Q: How does the starting design, a 93-residue minibinder, sit on its target, the sulfur relay protein DsrF from Piscirickettsia?

The target sequence is: MTSLAIILQSAPYGNHSAQSGLNAALAASAIIEDLGLFFIADGILQLKSHQDTNTLQCKNQLAVYQLLELYDIKNVYLDQHSLQQYGLSTRELDYDYPYLSRTEIYQKIHSYSHILSF

The starting design is: SKEAQRFLKRLDEALDKVFARHDDDDDALTEAFDVIRLFARRRARARGEADEDEDPRIVHFDEDLTEFLINMFKRRAVVLAQRRFEKLYGPPN

Computed backbone of the complex, before any changes:
Amino acid sequence: MTSLAIILQSAPYGNHSAQSGLNAALAASAIIEDLGLFFIADGILQLKSHQDTNTLQCKNQLAVYQLLELYDIKNVYLDQHSLQQYGLSTRELDYDYPYLSRTEIYQKIHSYSHILSF
Amino acid sequence: SKEAQRFLKRLDEALDKVFARHDDDDDALTEAFDVIRLFARRRARARGEADEDEDPRIVHFDEDLTEFLINMFKRRAVVLAQRRFEKLYGPPN
């Protein structure tokens, strides 16, 4: 069975890179059942930026975690090292997704047959 | 750019052949990702952007390649949905 790891490492600040990577993951979910999504480096900020905006600024957009639930993407992993580097607490993200150490992230990513980074 | 369009055209043609020679969707996707990886690494080397120390299984995408990939996934999803419909209700008229 084909398995795909998608690494999201672009910040959400005013460019297309973060949105394009997320769109690729959403599109991939329609054709690949074994999909793992990894937020590392600057990518971890994608999860915070939509939660910190008031509802008026995001009125016509779903937050990233809502999109992941809508598309039934269950294997989502957050890089604990990147959280620490940005000084973010796990409470600020308020997600059910596992926070993995650098060693765990590396091991999990390499359990997939194909690895795409955005 | 003309070089990006030529590169993407070659990749698209290679993927068309992959999908044409596989009846099993999982086999098709496995080979498709292998082809994509090889093309992306060749492009990175040609542009002087290859990281020789990085895991060779990791494929990094620029914006042009990402847009191509998104569109390929969407087209493939339509094909798979059509096949599922045909299994349930017979071929379309």
């Amino acid at each position: 069975m084909t398995s795909l790891a998608i690494i999201l490492q672009s910040a959400p600040y005013g460019n297309h890179s973060a949105q394009s990577g997320l769109n690729a993951a959403l599109a991939a979910s329609a054709i690949i059942e074994d999909l793992g999504l990894f937020f590392i480096a600057d990518g971890i900020l994608q999860l915070k930026s939509h939660q910190d905006t008031n509802t008026l600024q995001c009125k016509n957009q779903l937050a990233v975690y809502q999109l992941l639930e809508l598309y039934d993407i269950k294997n989502v992993y957050l890089d604990q090292h990147s959280l620490q580097q940005y000084g973010l607490s796990t409470r600020e993200l308020d997600y059910d997704y596992p926070y993995l150490s650098r060693t765990e992230i590396y091991q999990k990513i390499h359990s997939y047959s194909h690895i795409l980074s955005f | 750019s003309k070089e990006a369009q030529r590169f993407l055209k070659r990749l698209d043609e290679a993927l068309d052949k992959v999908f044409a020679r596989h009846d099993d969707d999982d086999d098709a996707l496995t080979e498709a990702f292998d082809v994509i990886r090889l093309f992306a690494r060749r492009r990175a080397r040609a542009r002087g952007e290859a990281d020789e120390d990085e895991d060779p299984r990791i494929v990094h995408f620029d914006e042009d390649l990402t847009e191509f990939l998104i569109n390929m996934f969407k087209r493939r999803a339509v094909v798979l949905a059509q096949r599922r419909f045909e299994k349930l209700y017979g071929p379309p008229n």

A: It uses two helices and the loop between them. In binder helix 2, D26, T30 and F33 gather around target T2, with F33 also reaching target L4, I32 and H114. In the loop, binder V59 and V61's starting counterpart, F61, form backbone hydrogen bonds with the target strand at I115 and S117. Binder helix 3 lies along the target helix that runs through S20, A24 and I31. All structures and binding outcomes here come from computed models of the complex, not from measurement.

Q: What does F73W do in binder helix 3?

A: It is computed to be unfavorable. Binder F73 rests against target A27, A28 and I31. Tryptophan keeps those neighbors and also reaches target L4, I6, A24 and L116. Touching more residues need not mean fitting better, and the larger ring may crowd this hydrophobic patch. The starting design remains the running best.

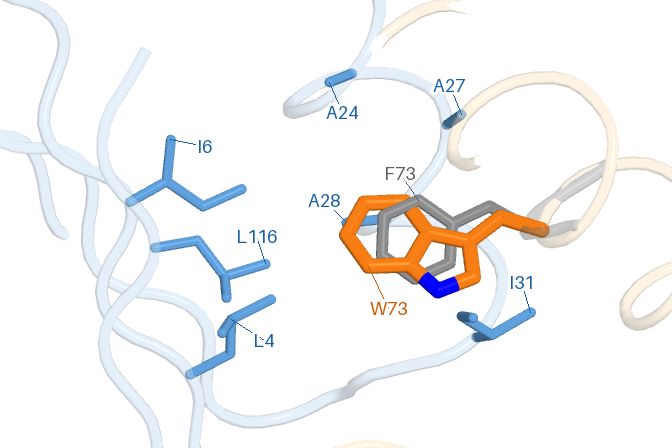
F73W is shown with the old side chain in gray, the new one in orange, and target residues including L4, A27, A28 and I31 in blue. Each close-up shows one of several predicted models, with close polar atoms joined by dashes; the description keeps to bonds found in a majority of the models.

Q: How does F33M, in binder helix 2, compare?

A: This design is inferior by the score and is set aside. Methionine touches target H114 and L116 but gives up the ring's contacts with target T2, L4 and I32. Nearby, binder L29 meets target I32 and binder D34 bonds to target H114, while binder D26 loses its backbone hydrogen bond to target T2. A flexible chain probably fills this space less well than a flat ring.

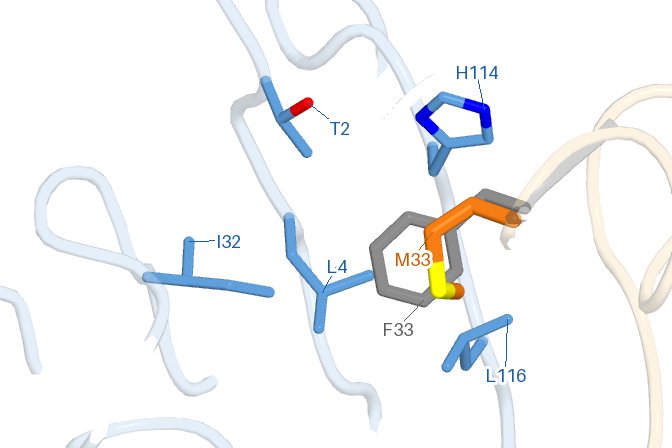
F33M is shown beside target T2, L4, I32, H114 and L116.

Q: And F33P at the same position?

A: The calculation strongly disfavors it, so F33 stays. The design cannot be placed reliably on the target, leaving no new contacts to interpret. Proline removes the aromatic ring and lacks the backbone amide hydrogen that a helix relies on, so it may disrupt both the packing and binder helix 2 itself.

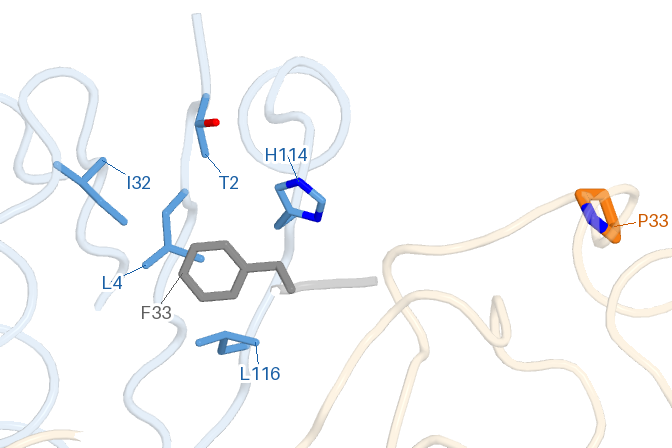
The F33P variant is laid onto the earlier design's pose, near target T2, L4, I32, H114 and L116.

Q: What about L38E, further along binder helix 2?

A: It is computed to be neutral and is not kept. Neither leucine nor glutamate makes lasting contact with the target, which probably explains why trading a hydrophobic side chain for a charged one matters so little.

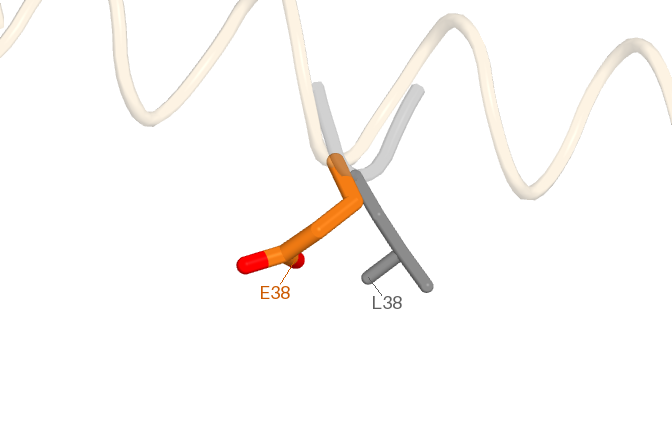
L38E is shown with no target residue close enough to draw.

Q: What happens with T30D in that helix?

A: The calculation favors it, and this design becomes the running best. Binder T30 hydrogen-bonds to target T2. Aspartate also bonds to that residue, settles against it, and adds a hydrogen bond to target H114. Binder R57 gains a bond to the backbone of target S113 as well. A carboxylate is a good acceptor for threonine and histidine side chains, though these contacts alone do not establish the cause of the gain.

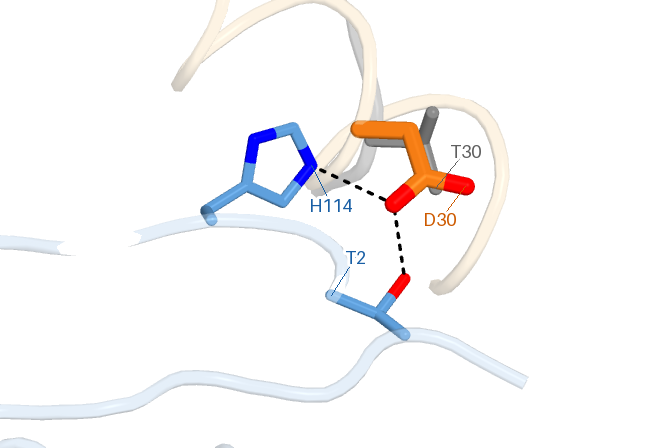
T30D is shown with target T2 and H114.

Q: With D30 in place, how does the binder respond to D34N?

A: The design is level by the score, so D34 stays. Both aspartate and asparagine only graze target H114 from helix 2. Binder D30 loses its hold on target T2 but gains a backbone hydrogen bond to target H114, while binder D26 adds bonds to target T2. These exchanges may cancel out.

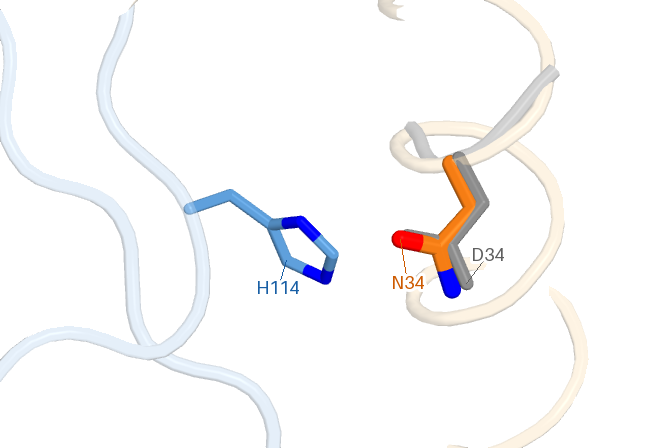
D34N is shown next to target H114.

Q: What comes of E63D in binder helix 3?

A: The calculation has no real preference, and E63 is retained. Glutamate brushes target H16, whereas the shorter aspartate brushes target S17. The charge is the same and either contact is marginal, so little seems to be at stake.

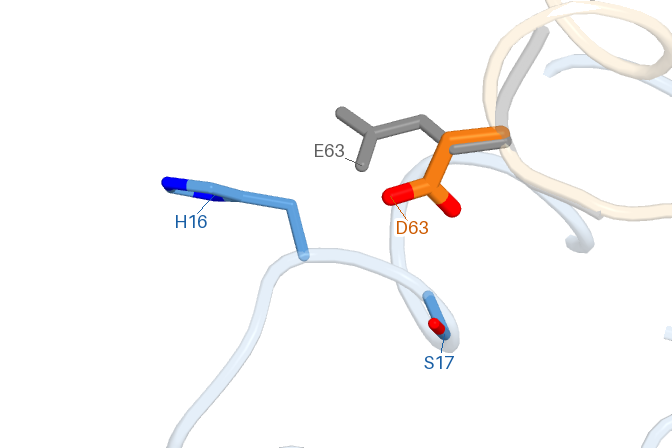
E63D is shown with target H16 and S17.

Q: How does the binder fare with F73Y?

A: It is expected to be a weaker binder, so the substitution is dropped. Tyrosine meets the same target A27, A28 and I31 as phenylalanine, while binder D30 no longer nestles against target T2. The local contacts do not explain the decline, but placing a hydroxyl among nonpolar side chains plausibly carries a cost.

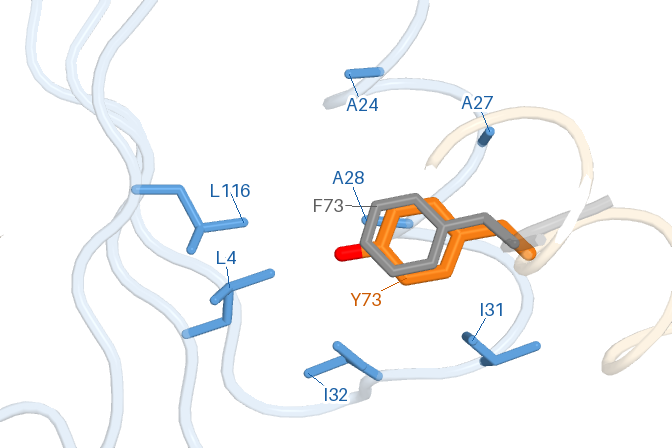
F73Y is shown among target residues including A24, A27, A28 and I31.

Q: And F73W, now that the binder carries D30?

A: It is again disfavored by the calculation. Beyond target A27, A28 and I31, tryptophan reaches target L4, A24 and L116, and binder L29 picks up target I32. Together with the tyrosine result, this suggests that the patch suits nothing bulkier or more polar than phenylalanine. The running best still carries only T30D.

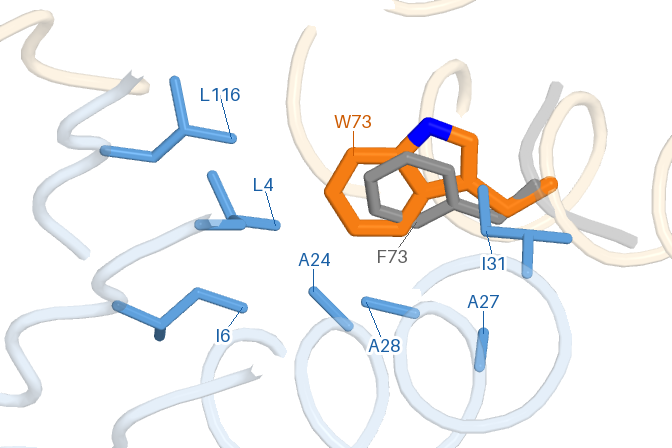
F73W is shown amid target L4, I6, A24, A27, A28, I31 and L116.

Q: What does F33Y do in binder helix 2?

A: This design is far inferior by the score and is not carried forward. In the running best, binder F33 lies against target T2, L4, I32, H114 and L116. Tyrosine loses target I32 and L116, both hydrophobic. Its hydroxyl may be hard to bury and may shift the ring. With methionine and proline also disfavored, the site appears closely matched to phenylalanine.

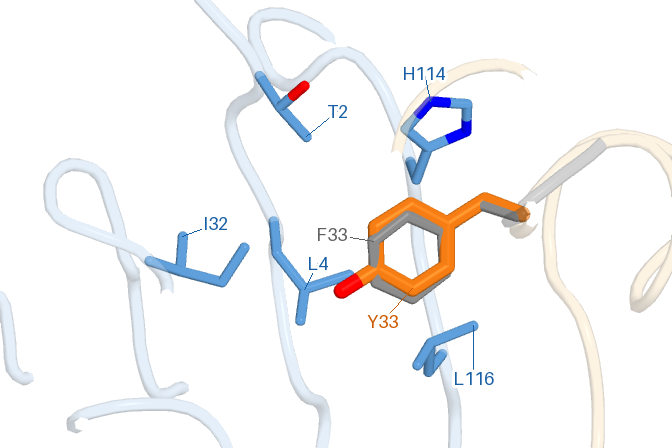
F33Y is shown with target T2, L4, I32, H114 and L116.

Q: What about F61V in the binder loop?

A: The result is expected to be a stronger binder and becomes the running best, carrying T30D and F61V. Like phenylalanine, valine contacts target L116 and F118 and pairs its backbone with target S117. Elsewhere, binder L29 meets target T2 and binder E63 hydrogen-bonds to target H16, while packing is lost between binder H60 and target S117 and between binder L69 and target F118. Valine is compact and favors an extended backbone, so it may suit the strand pairing and let the helices settle differently.

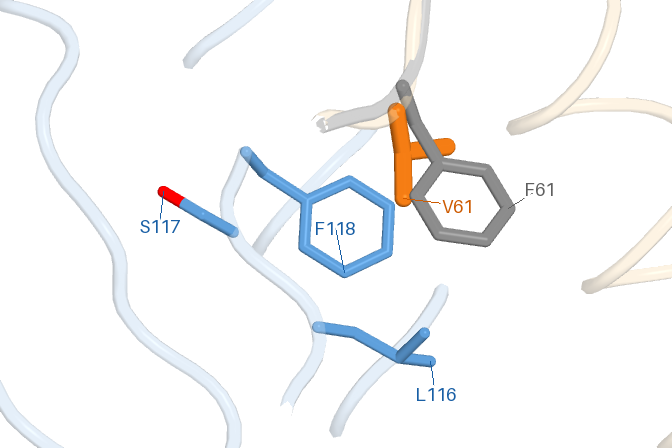
F61V is shown against target L116, S117 and F118.

Q: How does F85R, in binder helix 3, compare with that design?

A: It is neither favored nor disfavored, and F85 stays. Neither side chain engages the target consistently. The hydrogen bond from binder E63 to target H16 disappears without apparent cost, suggesting that it contributes little.

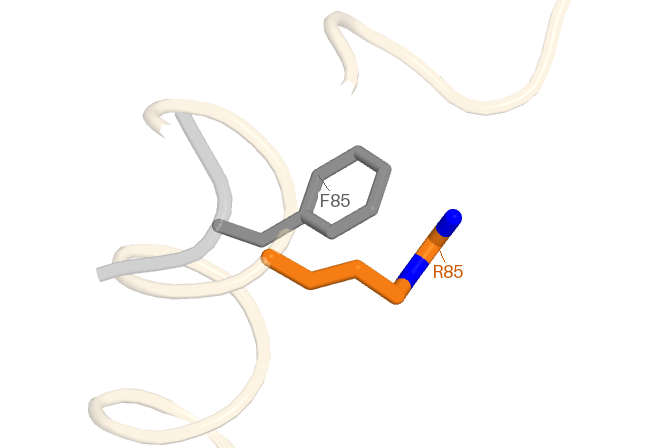
F85R is shown with no target residue within drawing distance.

Q: What follows from R57D, a charge reversal in the binder loop?

A: It is computed to make little difference and is not adopted. Binder R57 hydrogen-bonds to the backbone of target H110, Y112 and S113 and leans on target H110 and I115. Aspartate keeps only the packing with target H110, which binder D55 in turn loses. The contacts do not explain this tolerance, though exposed hydrogen bonds often add little because water can replace them.

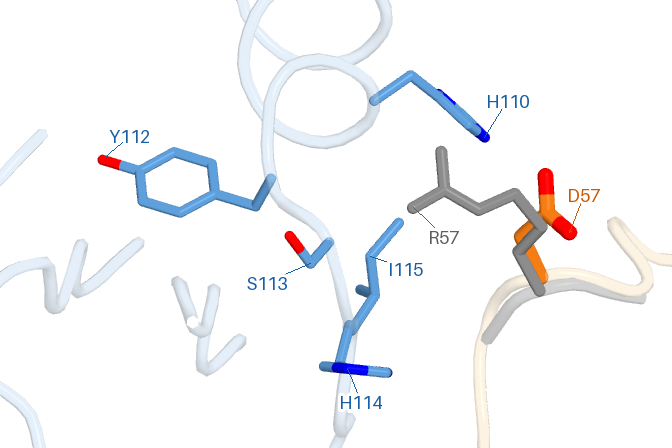
R57D is shown near target H110, Y112, S113, H114 and I115.

Q: And D25E in binder helix 2?

A: The two designs are comparable by the score, so the running best stands. Neither acid has a stable partner on the target. Binder L29 shifts from target T2 to I31, and binder D30 trades its contacts with target T2 for a backbone hydrogen bond to target H114. This region seems to allow several similar arrangements.

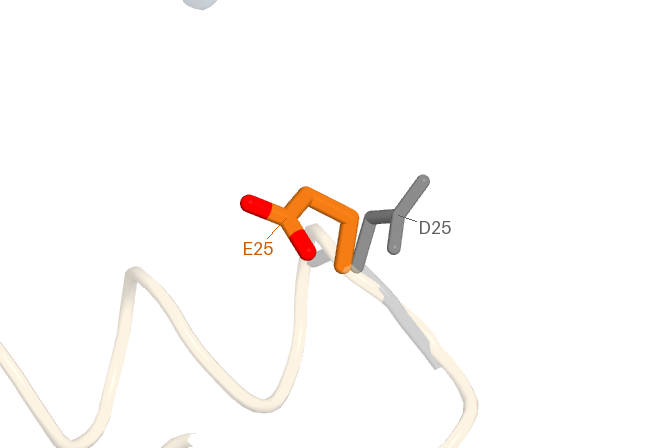
D25E is shown without target residues, as none lies close enough.

Q: What does the binder substitution F73M give?

A: It is expected to bind about equally well, and F73 is retained. Methionine covers target A27, A28 and I31, as the ring does, and adds A24. Around target T2, binder D26 gains contacts while binder L29, D30 and F33 each give one up. Being nonpolar and flexible, methionine can probably adapt to this patch in a way that tyrosine and tryptophan cannot.

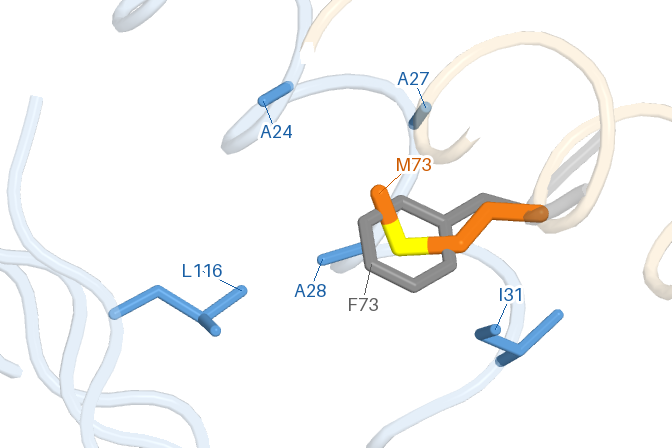
F73M is shown with target A24, A27, A28, I31 and L116.

Q: What happens with D30A in binder helix 2?

A: The calculation finds no clear change, so D30 stays. Aspartate's side-chain bonds to target T2 and H114 give way to a backbone hydrogen bond to T2. Binder D26 gains bonds and packing with target T2, while binder L29 leaves that residue and binder R57 loses its bond to target S113. Since alanine does about as well, the earlier gain from T30D may owe as much to removing threonine, a poorer helix former, as to adding a carboxylate. Binder D26 may also compensate.

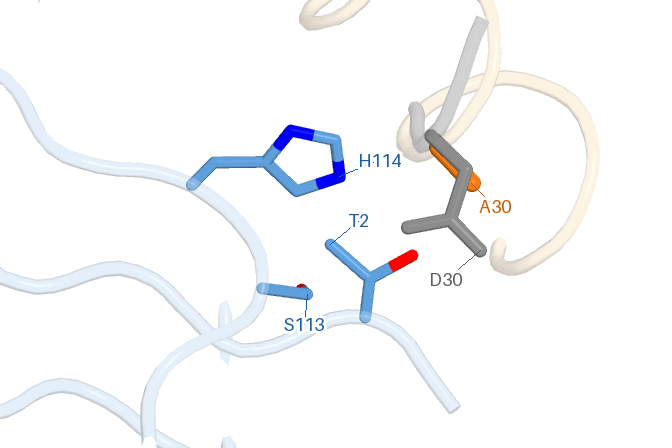
D30A is shown beside target T2, S113 and H114.

Q: Which design is best overall?

A: The design carrying T30D and F61V is far superior to the start by the score, and its interface is predicted with confidence.

Its sequence is: SKEAQRFLKRLDEALDKVFARHDDDDDALDEAFDVIRLFARRRARARGEADEDEDPRIVHVDEDLTEFLINMFKRRAVVLAQRRFEKLYGPPN

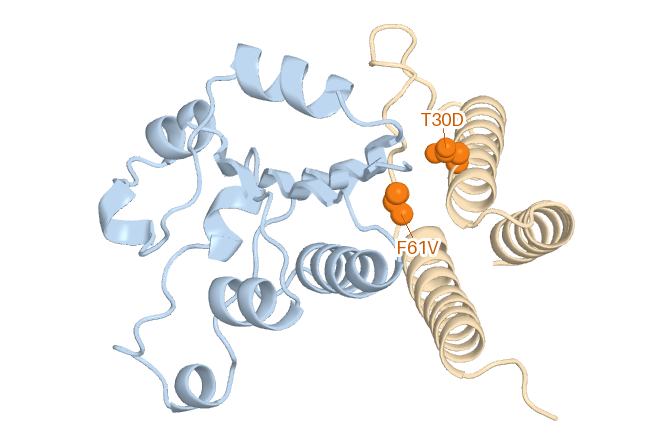
The whole final complex is shown with the target in pale blue, the binder in pale orange, and the T30D and F61V side chains as orange spheres.

Q: What does this target want from a binder?

A: The predictions favor well-fitted nonpolar side chains on either side of a backbone pairing. Binder V59 and V61 pair with target I115 and S117, and valine is preferred to phenylalanine at 61. Binder position 33 is the most demanding of those varied, favoring phenylalanine against target L4, I32 and H114. Binder position 73 accepts phenylalanine or methionine against target A27, A28 and I31.

The polar contacts appear more forgiving. At binder position 30, aspartate is favored over threonine and alanine does about as well as aspartate, while the substitutions at binder 34, 57 and 63 change little, as do those away from the interface. The predictions argue against tryptophan or tyrosine at binder 73, against methionine at binder 33, and most strongly against tyrosine or proline at 33.